The target was the ribonuclease VapC from Hyphomicrobiales, possibly a single domain of the full protein; VapC proteins are best known as the toxin halves of bacterial toxin–antitoxin pairs. The site considered here posed a mixed chemical problem. Most of it was helical, and greasy side chains (W12, F13, L26, L27, A69, M70) lay among charged ones of both signs: D20, E24, E58 and D59 on the acidic side, R23 and R66 on the basic side. A binder therefore had to bury hydrophobic surface without leaving charges unanswered or setting like against like. All structures and all outcomes described below were computed, and none was measured in the laboratory.

Target sequence: MTVVDASVAIKWFVEEPNSDAAREVLLTGGFLSAPMHVMAEVARGLLRRRRAGDLSSEDAKTVLARLPAMVALAPMQDPAPLAFDIADRAHVTIYDAFYVALADRQDDVLITADRRLCEGIAATPWEGRIQHLLERASPRGSIQDK

The binder was an antibody Fv, with residues numbered sequentially along each chain as shown.

Starting heavy and light chains: VH: QVQLVQSGAEVKKPGSSVKVSCKASGGTLKNLLISWVRQAPGQGLEWMGWILPSYGTANYAQKFQGRVIITADESSNTAYMELNSLKSEDTAVYYCAKYRFESRGDVIIDYDFALDIWGQGTMVTVSS VL: DIVLTQTPLSLPVSLGDQASISCRSSQSLLENNGLTYLHWYLQKPGQSPKLLIYKVSNRASGVPDRFSGSGSGTDFTLKISRVEAEDLGVYFCSQSDRSARTTFGAGTKLELK

Predicted starting complex, target first:
């Protein structure tokens, strides 16, 4: 089972650098989950691309309608105390801390394309709960350095 | 629309290996998900595995784990299936096919995982 | 492993008949994401398989509306409202899981009486 954040999920629908690695997570990550606020974070990313002229409003709304069918949305209430502790002890936002907290509560790993989030969790008790998208693929996959 | 063109028929002896190629034309293999499926004479379809070519990750059916190697070469726009330790039961037509992703413009809106484009098939005959 | 059982294995018809083909799964095909990846293919003699229906009921591009799919859980049906000569061949149901791992039914041969 795997937790994903908005940085990974948006790559499934909109072609970006490392969309191939994100698609691999979709196909091999098992049961996928995220805290419910992933909807707002994906919506923010889609709105920015809409305003830049990179996609239509209709396509953005279709993506938002499809996302809950691809990722199980977890309630925010249960991970919230742990998310606060993580944000208080690490250099990460409270919003990012919810992803790490959910992964910890589920005995799972968060896969993210956000290196700053990975750096913020490094050297904390939760470093084993996060992995960068490219580290999942590069160090342990069948692909050598491309 | 992409097309998948496979290498020609092969006759092999038991115990040898075969490597079938599947070249994309009219499009790029990058960002496709490619499946290999075989069909013994008069029989049904049997899934062997898939590859994500630009990433290189492959996934195999349990029956073929350890005997099949699926690879891709982005520079030649070609996927490969190698089947080792051939037996007479491996006599079949081998197909490559791509999984369907529905797009609107540059946006993927559906991952339906149906096989929508198939190669023409490659007959592999294993006989002593 | 998921087993798909097709019935009948052979379906003799006259042109213009209605035809119905069943696919039964050994376990529910409802994935945790709320989707069902059950597909139908037609293989004409000497040809590669061709996609007819994806995700239970969606017709592939260029597939006539006389083809329809239905079902849920473990039981699925392909219907042909009026069989035409071009519809003859072997029909396969197939399932793919969320990781695109795929299995096929044994096939149903649609043939003239």
């Amino acid at each position: 089972m795997t937790v994903v954040d908005a940085s990974v999920a948006i790559k499934w629908f909109v072609e970006e650098p490392n969309s191939d690695a994100a698609r691999e997570v979709l196909l091999t990550g098992g049961f996928l989950s995220a805290p419910m606020h992933v909807m707002a974070e994906v919506a923010r990313g889609l709105l920015r691309r809409r305003r830049a002229g990179d996609l239509s409003s209709e396509d953005a709304k279709t993506v938002l309608a499809r996302l809950p069918a691809m990722v199980a949305l977890a309630p925010m209430q249960d991970p919230a105390p742990l998310a606060f502790d993580i944000a208080d002890r690490a250099h990460v936002t409270i919003y990012d801390a919810f992803y790490v907290a959910l992964a910890d509560r589920q005995d799972d790993v968060l896969i993210t394309a956000d290196r700053r989030l990975c750096e913020g969790i490094a050297a904390t008790p939760w470093e084993g709960r996060i992995q960068h998208l490219l580290e999942r693929a590069s160090p342990r996959g069948s692909i050598q350095d491309k | 629309q992409v097309q998948l063109v496979q290498s020609g028929a092969e006759v092999k002896k038991p115990g040898s290996s075969v490597k079938v190629s599947c070249k994309a034309s009219g499009g790029t293999l990058k960002n496709l998900l490619i499946s290999w499926v075989r069909q013994a004479p008069g029989q049904g379809l049997e899934w062997m595995g898939w590859i994500l070519p630009s990433y290189g990750t492959a996934n195999y059916a349990q029956k073929f784990q350890g005997r099949v190697i699926i690879t891709a070469d982005e520079s030649s726009n070609t996927a490969y299936m190698e089947l080792n330790s051939l037996k007479s039961e491996d006599t079949a037509v081998y197909y490559c096919a791509k999984y369907r992703f529905e797009s609107r413009g540059d946006v993927i809106i559906d991952y339906d995982f149906a096989l929508d484009i198939w190669g023409q098939g490659t007959m592999v005959t294993v006989s002593s | 492993d998921i087993v798909l059982t097709q019935t009948p294995l052979s379906l003799p018809v006259s042109l213009g008949d209605q035809a119905s083909i069943s696919c039964r799964s050994s376990q529910s095909l409802l994935e945790n994401n709320g989707l069902t990846y059950l597909h139908w293919y037609l293989q004409k003699p000497g040809q590669s398989p061709k996609l007819l229906i994806y995700k239970v009921s969606n017709r592939a591009s260029g597939v006539p509306d006389r083809f329809s799919g239905s079902g849920s859980g473990t039981d699925f049906t392909l219907k042909i409202s009026r069989v035409e000569a071009e519809d003859l061949g072997v029909y396969f149901c197939s399932q793919s899981d969320r990781s695109a791992r795929t299995t096929f039914g044994a096939g149903t041969k649609l043939e003239l009486k």

In the starting model the heavy chain did most of the work. L33, W50 and F113 lay against target L27, while Y55 reached D20, A21, E24 and I143. In the long third heavy loop, D110 formed a salt bridge with target R66, and Y111 settled among W12, R23, L26 and M70. The light chain contributed less: N33 rested on A69, S99 hydrogen-bonded to the backbone of L27, and K55 sat uncomfortably near R66, a charge of the same sign. This design was the first reference.

The first candidate carried heavy G56S, in the second heavy loop. G56 made no lasting contact with the target. Carrying G56S, the binder was predicted to be unchanged in binding relative to the reference, which was retained. S56 found no stable partner either, although heavy D106 gained a backbone hydrogen bond with E15 and a salt bridge with R49. A small hydroxyl that meets nothing probably had little to offer.

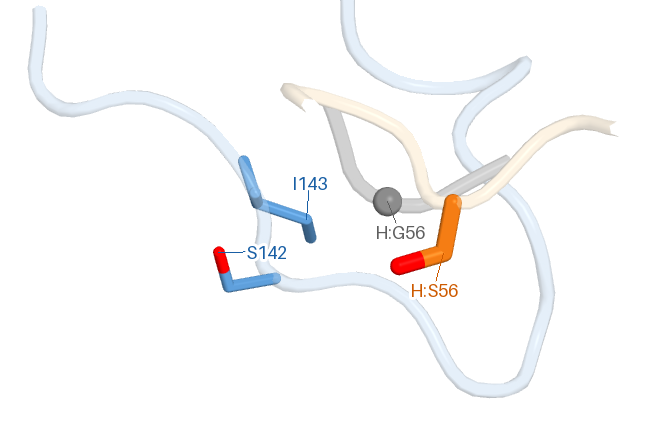
Heavy G56S near target S142 and I143, with the old side chain in gray, the new one in orange and the target's residues in blue. Here and below, any dashes link polar atoms that lie close in one sampled model; the text goes by what most predictions agree on, which may be fewer bonds.

The next mutation, heavy D110H, fell in the third heavy loop, where D110 held target R66 through a salt bridge. Predicted affinity following D110H turned out far lower, and the reference stood. The modelling gave no trustworthy placement of this candidate, so new contacts for H110 cannot be described. The likely reason is charge: histidine is largely neutral near physiological pH and cannot replace the firm negative charge that faced R66.

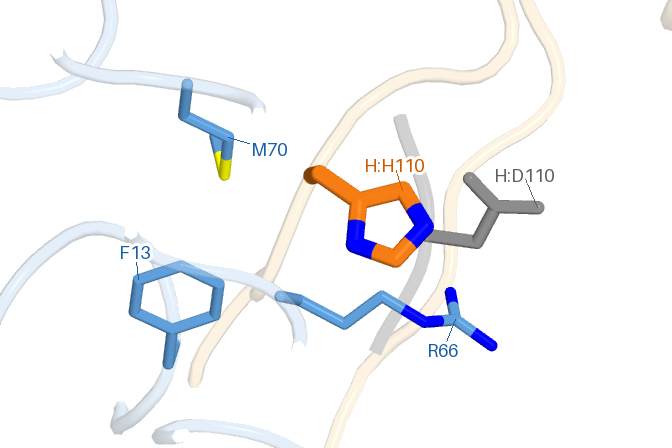
Heavy D110H, laid onto the pose of the earlier design, with target F13, R66 and M70.

Light A100L enlarged a residue of the third light loop. A100 made only slight contact with target L27. The A100L substitution was predicted to reduce affinity for the target, and it was not carried forward. L100 did lie against L27, and the like-charge approach of light K55 to R66 disappeared, yet neither change brought a predicted benefit. The bulkier side chain may have crowded a space suited to alanine.

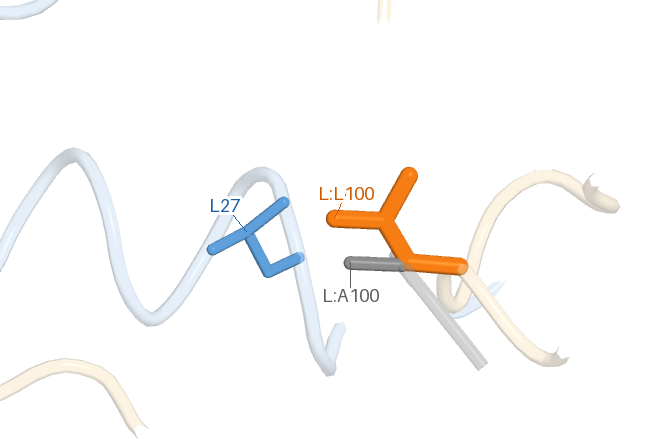
Light A100L beside target L27.

Light R98P altered the same loop two positions earlier. The side chain of R98 hydrogen-bonded to the backbone of target G30. For the candidate logged as R98P, predicted affinity for the target was maintained, and the reference again stayed as it was. P98 touched L27 and A69 only lightly, while heavy D106 once more gained its backbone hydrogen bond with E15 and salt bridge with R49. The hydrogen bond to G30 was probably worth little, since its loss carried no clear predicted cost.

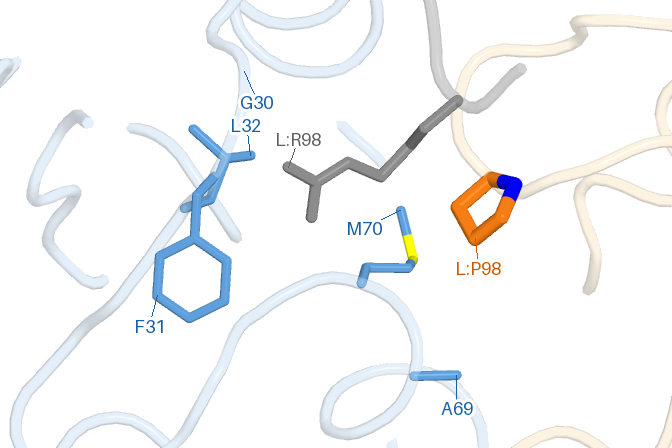
Light R98P with target G30, F31, L32, A69 and M70.

Heavy L33G removed a side chain from the first heavy loop, where L33 lay against target L27. Carrying L33G, the binder was predicted to be severely impaired in binding relative to the reference, and the mutation was dropped. No dependable pose emerged, so the contacts of G33 remain unknown. Glycine has no side chain, and the loss of hydrophobic surface opposite L27 is the simplest explanation.

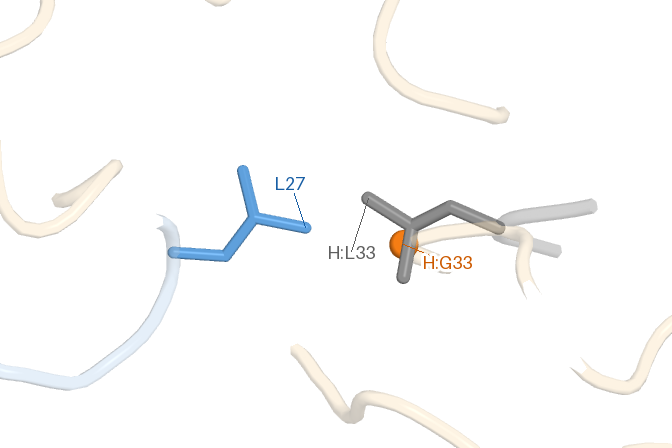
Heavy L33G at target L27.

Heavy Y111D addressed one of the most connected residues of the third heavy loop. Y111 was in contact with target W12, R23, L26 and M70, and its side chain hydrogen-bonded both to R23 and to the backbone of W12. Predicted binding affinity following Y111D was far lower, and the reference was kept. Again the model offered no pose firm enough to assign contacts to D111. Aspartate could in principle attract R23, but it is small and charged, and it probably could not replace an aromatic ring among W12, L26 and M70.

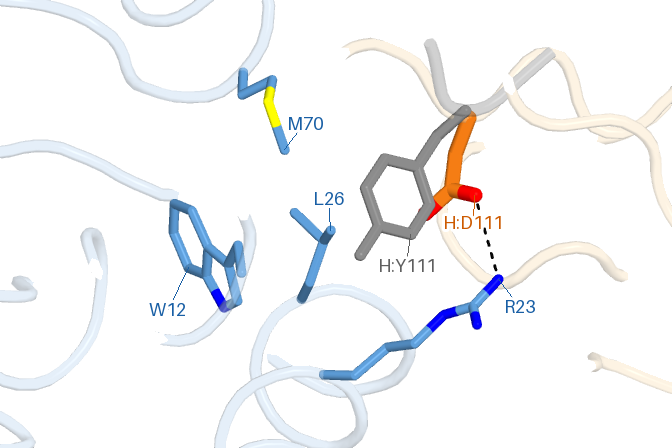
Heavy Y111D with target W12, R23, L26 and M70.

Heavy D106K reversed a charge in the third heavy loop. D106 had only marginal contact with target F13, V14 and E15. The D106K substitution was predicted to enhance affinity for the target, and the candidate carrying it became the new reference. K106 still brushed only F13 and E15, so the contacts themselves do not account for the gain. A plausible inference is electrostatic: a positive charge should sit more easily than a negative one near the acidic residues E15 and D54.

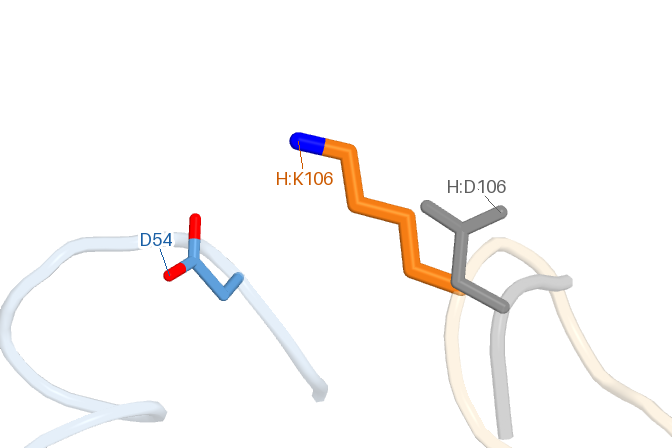
Heavy D106K near target D54.

With K106 in place, heavy K30R was introduced in the first heavy loop. K30 made no lasting contact with the target. With K30R logged, predicted affinity for the target was maintained, and K30 was retained. R30 formed a salt bridge with D20, heavy L52 reached L27, and heavy R104 paired with E58. These additions would suggest a gain, and the contacts do not explain why none was predicted; since lysine already carried the same charge, the electrostatic change may have been small.

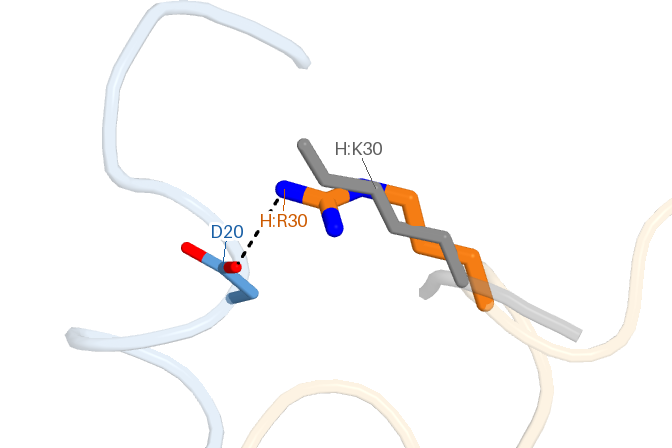
Heavy K30R at target D20.

Light R98F returned to the third light loop. In the new reference R98 no longer held G30 and made only light contact with target L27 and A69. Carrying R98F, the binder was predicted to be unchanged in binding relative to the reference, which stayed in place. F98 covered A69 and M70, a reasonable match of an aromatic ring to hydrophobic neighbors, but the added contact brought no clear predicted advantage.

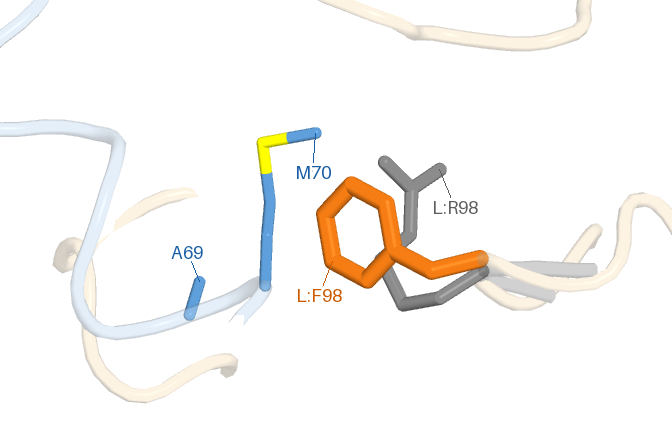
Light R98F over target A69 and M70.

Light R98Y tested the other common aromatic at this position, again replacing an arginine that met L27 and A69 only lightly. Predicted binding affinity following R98Y turned out unchanged, and R98 was kept. Y98 also lay over A69 and M70. Elsewhere heavy L52 reached L27, while K106 (through its backbone) and I108 engaged E15; against this, heavy R104 lost its contact with D59 and I109 its contact with T62. Gains and losses may simply have offset one another.

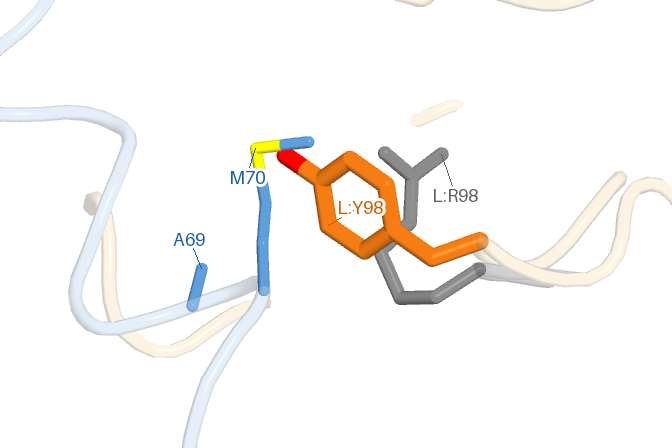
Light R98Y over target A69 and M70.

Heavy P53M changed the second heavy loop, where P53 only grazed target R140. The P53M substitution was predicted to be neutral with respect to affinity for the target, and it was not adopted. M53 made no lasting contact, although heavy N31 gained a hydrogen bond to R23. A flexible hydrophobic side chain that finds no surface to cover would be expected to contribute little.

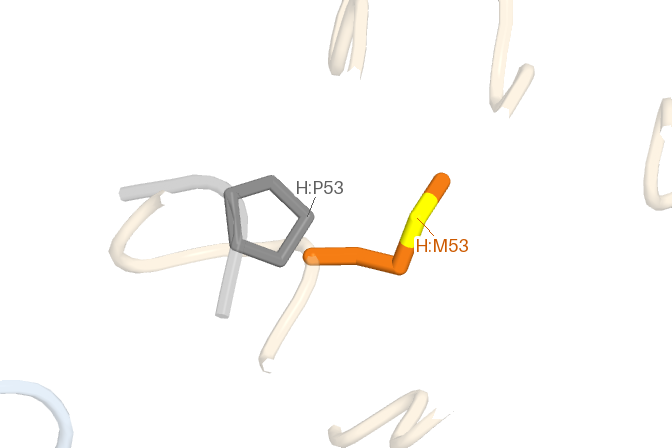
Heavy P53M, with no target residue close enough to be drawn.

Heavy E102Y replaced an acid in the third heavy loop that had no lasting target contact. With E102Y logged, predicted affinity for the target worsened, and E102 was retained. Y102 made no stable contact of its own. Light N33 gained a hydrogen bond to the backbone of A69, but heavy I109 lost D59, heavy Y111 lost its hydrogen bond to R23, and light L35 lost R66. The penalty thus appeared indirect; removal of a negative charge in the neighborhood of R66 may have contributed.

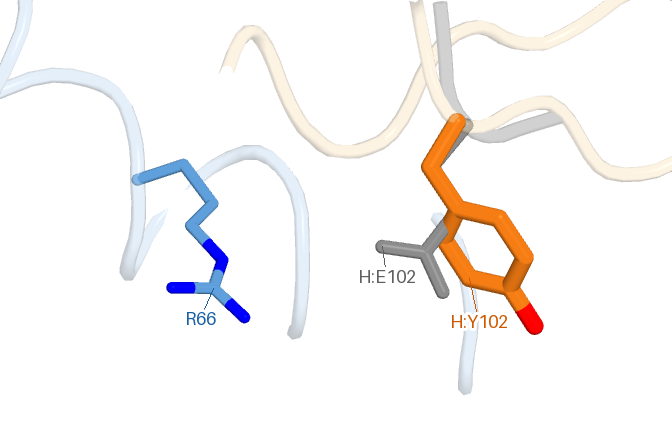
Heavy E102Y near target R66.

Heavy T57L exchanged a polar residue of the second heavy loop for a hydrophobic one. T57 lay against target E24. Carrying T57L, the binder was predicted to be severely impaired in binding relative to the reference, and T57 was kept. L57 had only weak contact with E24, T28 and S142. Light N32, N33 and L35 picked up contacts with F31 and A69, but heavy D110 and light L35 no longer lay against R66. Leucine cannot hydrogen-bond through its side chain and is probably a poor neighbor for a charged glutamate.

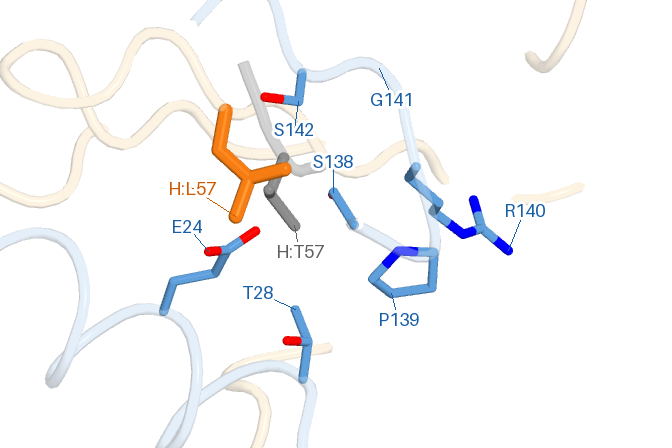
Heavy T57L with target E24, T28, S138, P139, R140, G141 and S142.

Heavy I108L was a subtle change of shape in the third heavy loop. I108 lay against target F13 and shared a backbone–backbone hydrogen bond with it. Predicted binding affinity following I108L was far lower, and the reference was unchanged. L108 kept the backbone hydrogen bond but lost the side-chain contact, and the whole pose shifted. Heavy E102 then paired with R66 and N31 hydrogen-bonded to E15, while R104 lost its salt bridge with D59. Both residues are hydrophobic, so the different branching of leucine, rather than polarity, is the likelier cause.

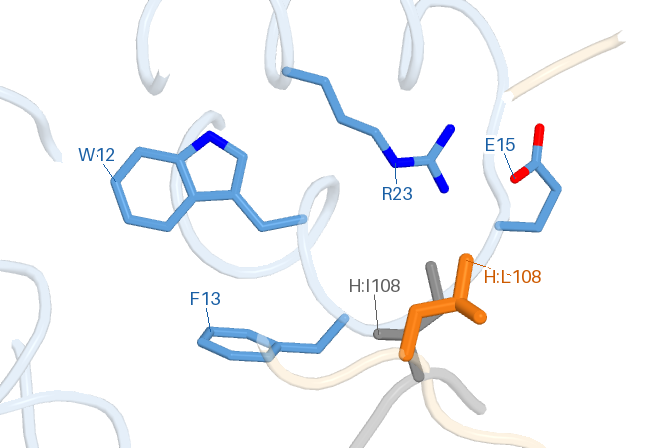
Heavy I108L with target W12, F13, E15 and R23.

Light A100L was then examined again, this time with K106 present. A100 still made only slight contact with target L27. The A100L substitution was predicted to reduce affinity for the target greatly, and A100 was retained. L100 again lay against L27, but heavy W50 lost its contact with that same residue, and heavy I109 lost D59. The larger light-chain residue may have displaced W50 from a shared hydrophobic partner.

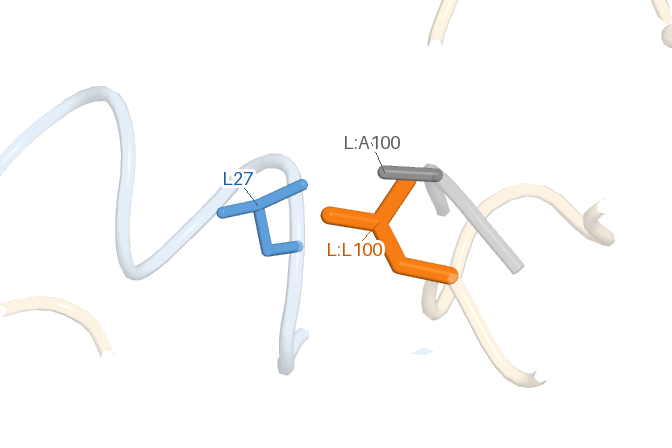
Light A100L beside target L27, in the background carrying heavy K106.

Heavy Y55R placed a basic residue in the second heavy loop. In the current reference Y55 lay against target A21. With Y55R logged, predicted affinity for the target improved greatly, and R55 was carried into a new reference alongside K106. R55 reached D20, A21 and E24 and formed a salt bridge with E24, while heavy R104 gained one with E58. A positive side chain probably answered the acidic pair D20 and E24 better than a neutral tyrosine.

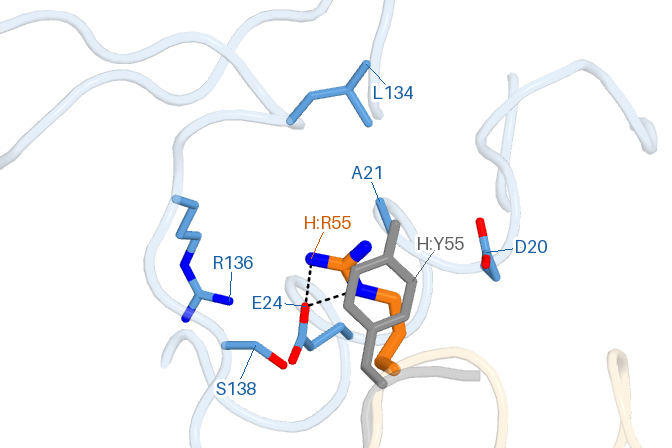
Heavy Y55R with target D20, A21, E24, L134, R136 and S138.

Two mutations were next combined, heavy N31R and light N33V, both in first loops. N31 made slight contact with target R23, and light N33 lay against A69. Carrying N31R and N33V, the binder was predicted to be improved in binding relative to the reference, and both mutations were adopted. R31 now lay lightly near E15 rather than R23, V33 rested on P68, and light N32 hydrogen-bonded to the backbone of P68. Moving a positive charge toward an acid and a hydrophobic side chain onto proline are both plausible contributions, but neither mutation was examined alone, so the gain cannot be apportioned.

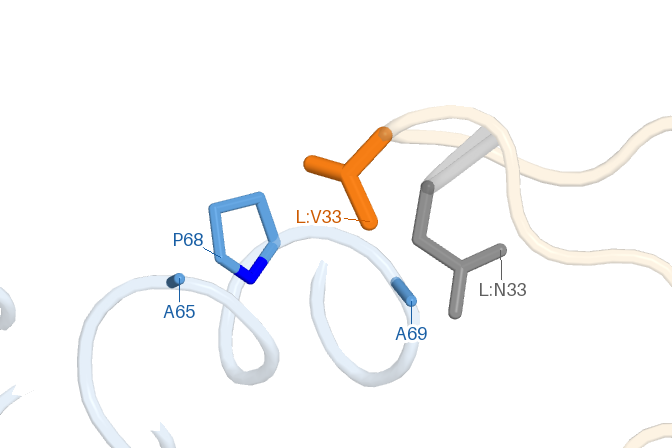
Light N33V, from the candidate that also carried heavy N31R, with target A65, P68 and A69.

This last reference was the best design overall, with a predicted affinity far above that of the starting antibody. It differed from the start by heavy N31R, Y55R and D106K and by light N33V.

Final heavy and light chains: VH: QVQLVQSGAEVKKPGSSVKVSCKASGGTLKRLLISWVRQAPGQGLEWMGWILPSRGTANYAQKFQGRVIITADESSNTAYMELNSLKSEDTAVYYCAKYRFESRGKVIIDYDFALDIWGQGTMVTVSS VL: DIVLTQTPLSLPVSLGDQASISCRSSQSLLENVGLTYLHWYLQKPGQSPKLLIYKVSNRASGVPDRFSGSGSGTDFTLKISRVEAEDLGVYFCSQSDRSARTTFGAGTKLELK

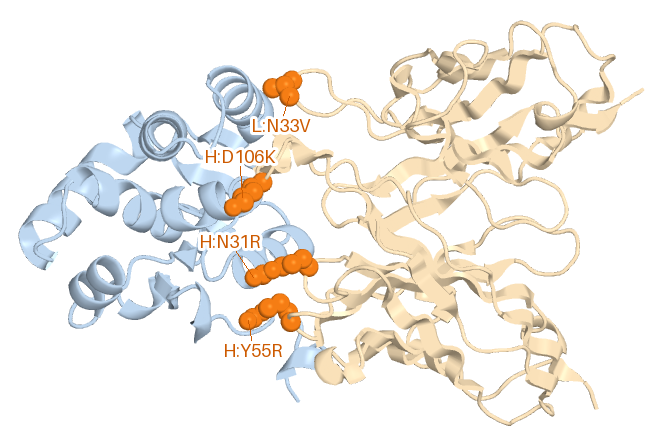
The whole final complex, with the target in pale blue, the binder in pale orange and the side chains that differ from the start as orange spheres.

Taken together, the predictions favored a binder that matched each part of this surface in kind. Toward D20 and E24 they favored arginine at heavy 55, with threonine rather than leucine at heavy 57. Toward R66 they favored the acid D110, which histidine did not replace. At L27 they favored leucine over glycine at heavy 33, and at light 100 the small alanine over leucine, which was disfavored in both backgrounds tried. Y111 appeared to need its aromatic ring and hydrogen-bonding ability among W12, R23, L26 and M70, and I108 its particular shape against F13.

Lysine was favored over aspartate at heavy 106, though the contacts explain this only weakly, and glutamate over tyrosine at heavy 102, apparently through indirect effects. Arginine at heavy 31 and valine at light 33 were favored only as a pair. Light 98 tolerated arginine, proline, phenylalanine and tyrosine alike, and the single changes tried at heavy 30, 53 and 56 were also neutral, so new contacts at such positions did not by themselves promise tighter predicted binding. Heavy R104 and I109 and light S99 made contacts in the final model but were never varied, and light K55 remained close to the like charge of R66, a liability still to be tested. What the predictions advised against was the loss of buried hydrophobic or aromatic side chains, the removal of the acid facing R66, hydrophobic replacement beside E24, and added bulk at light 100.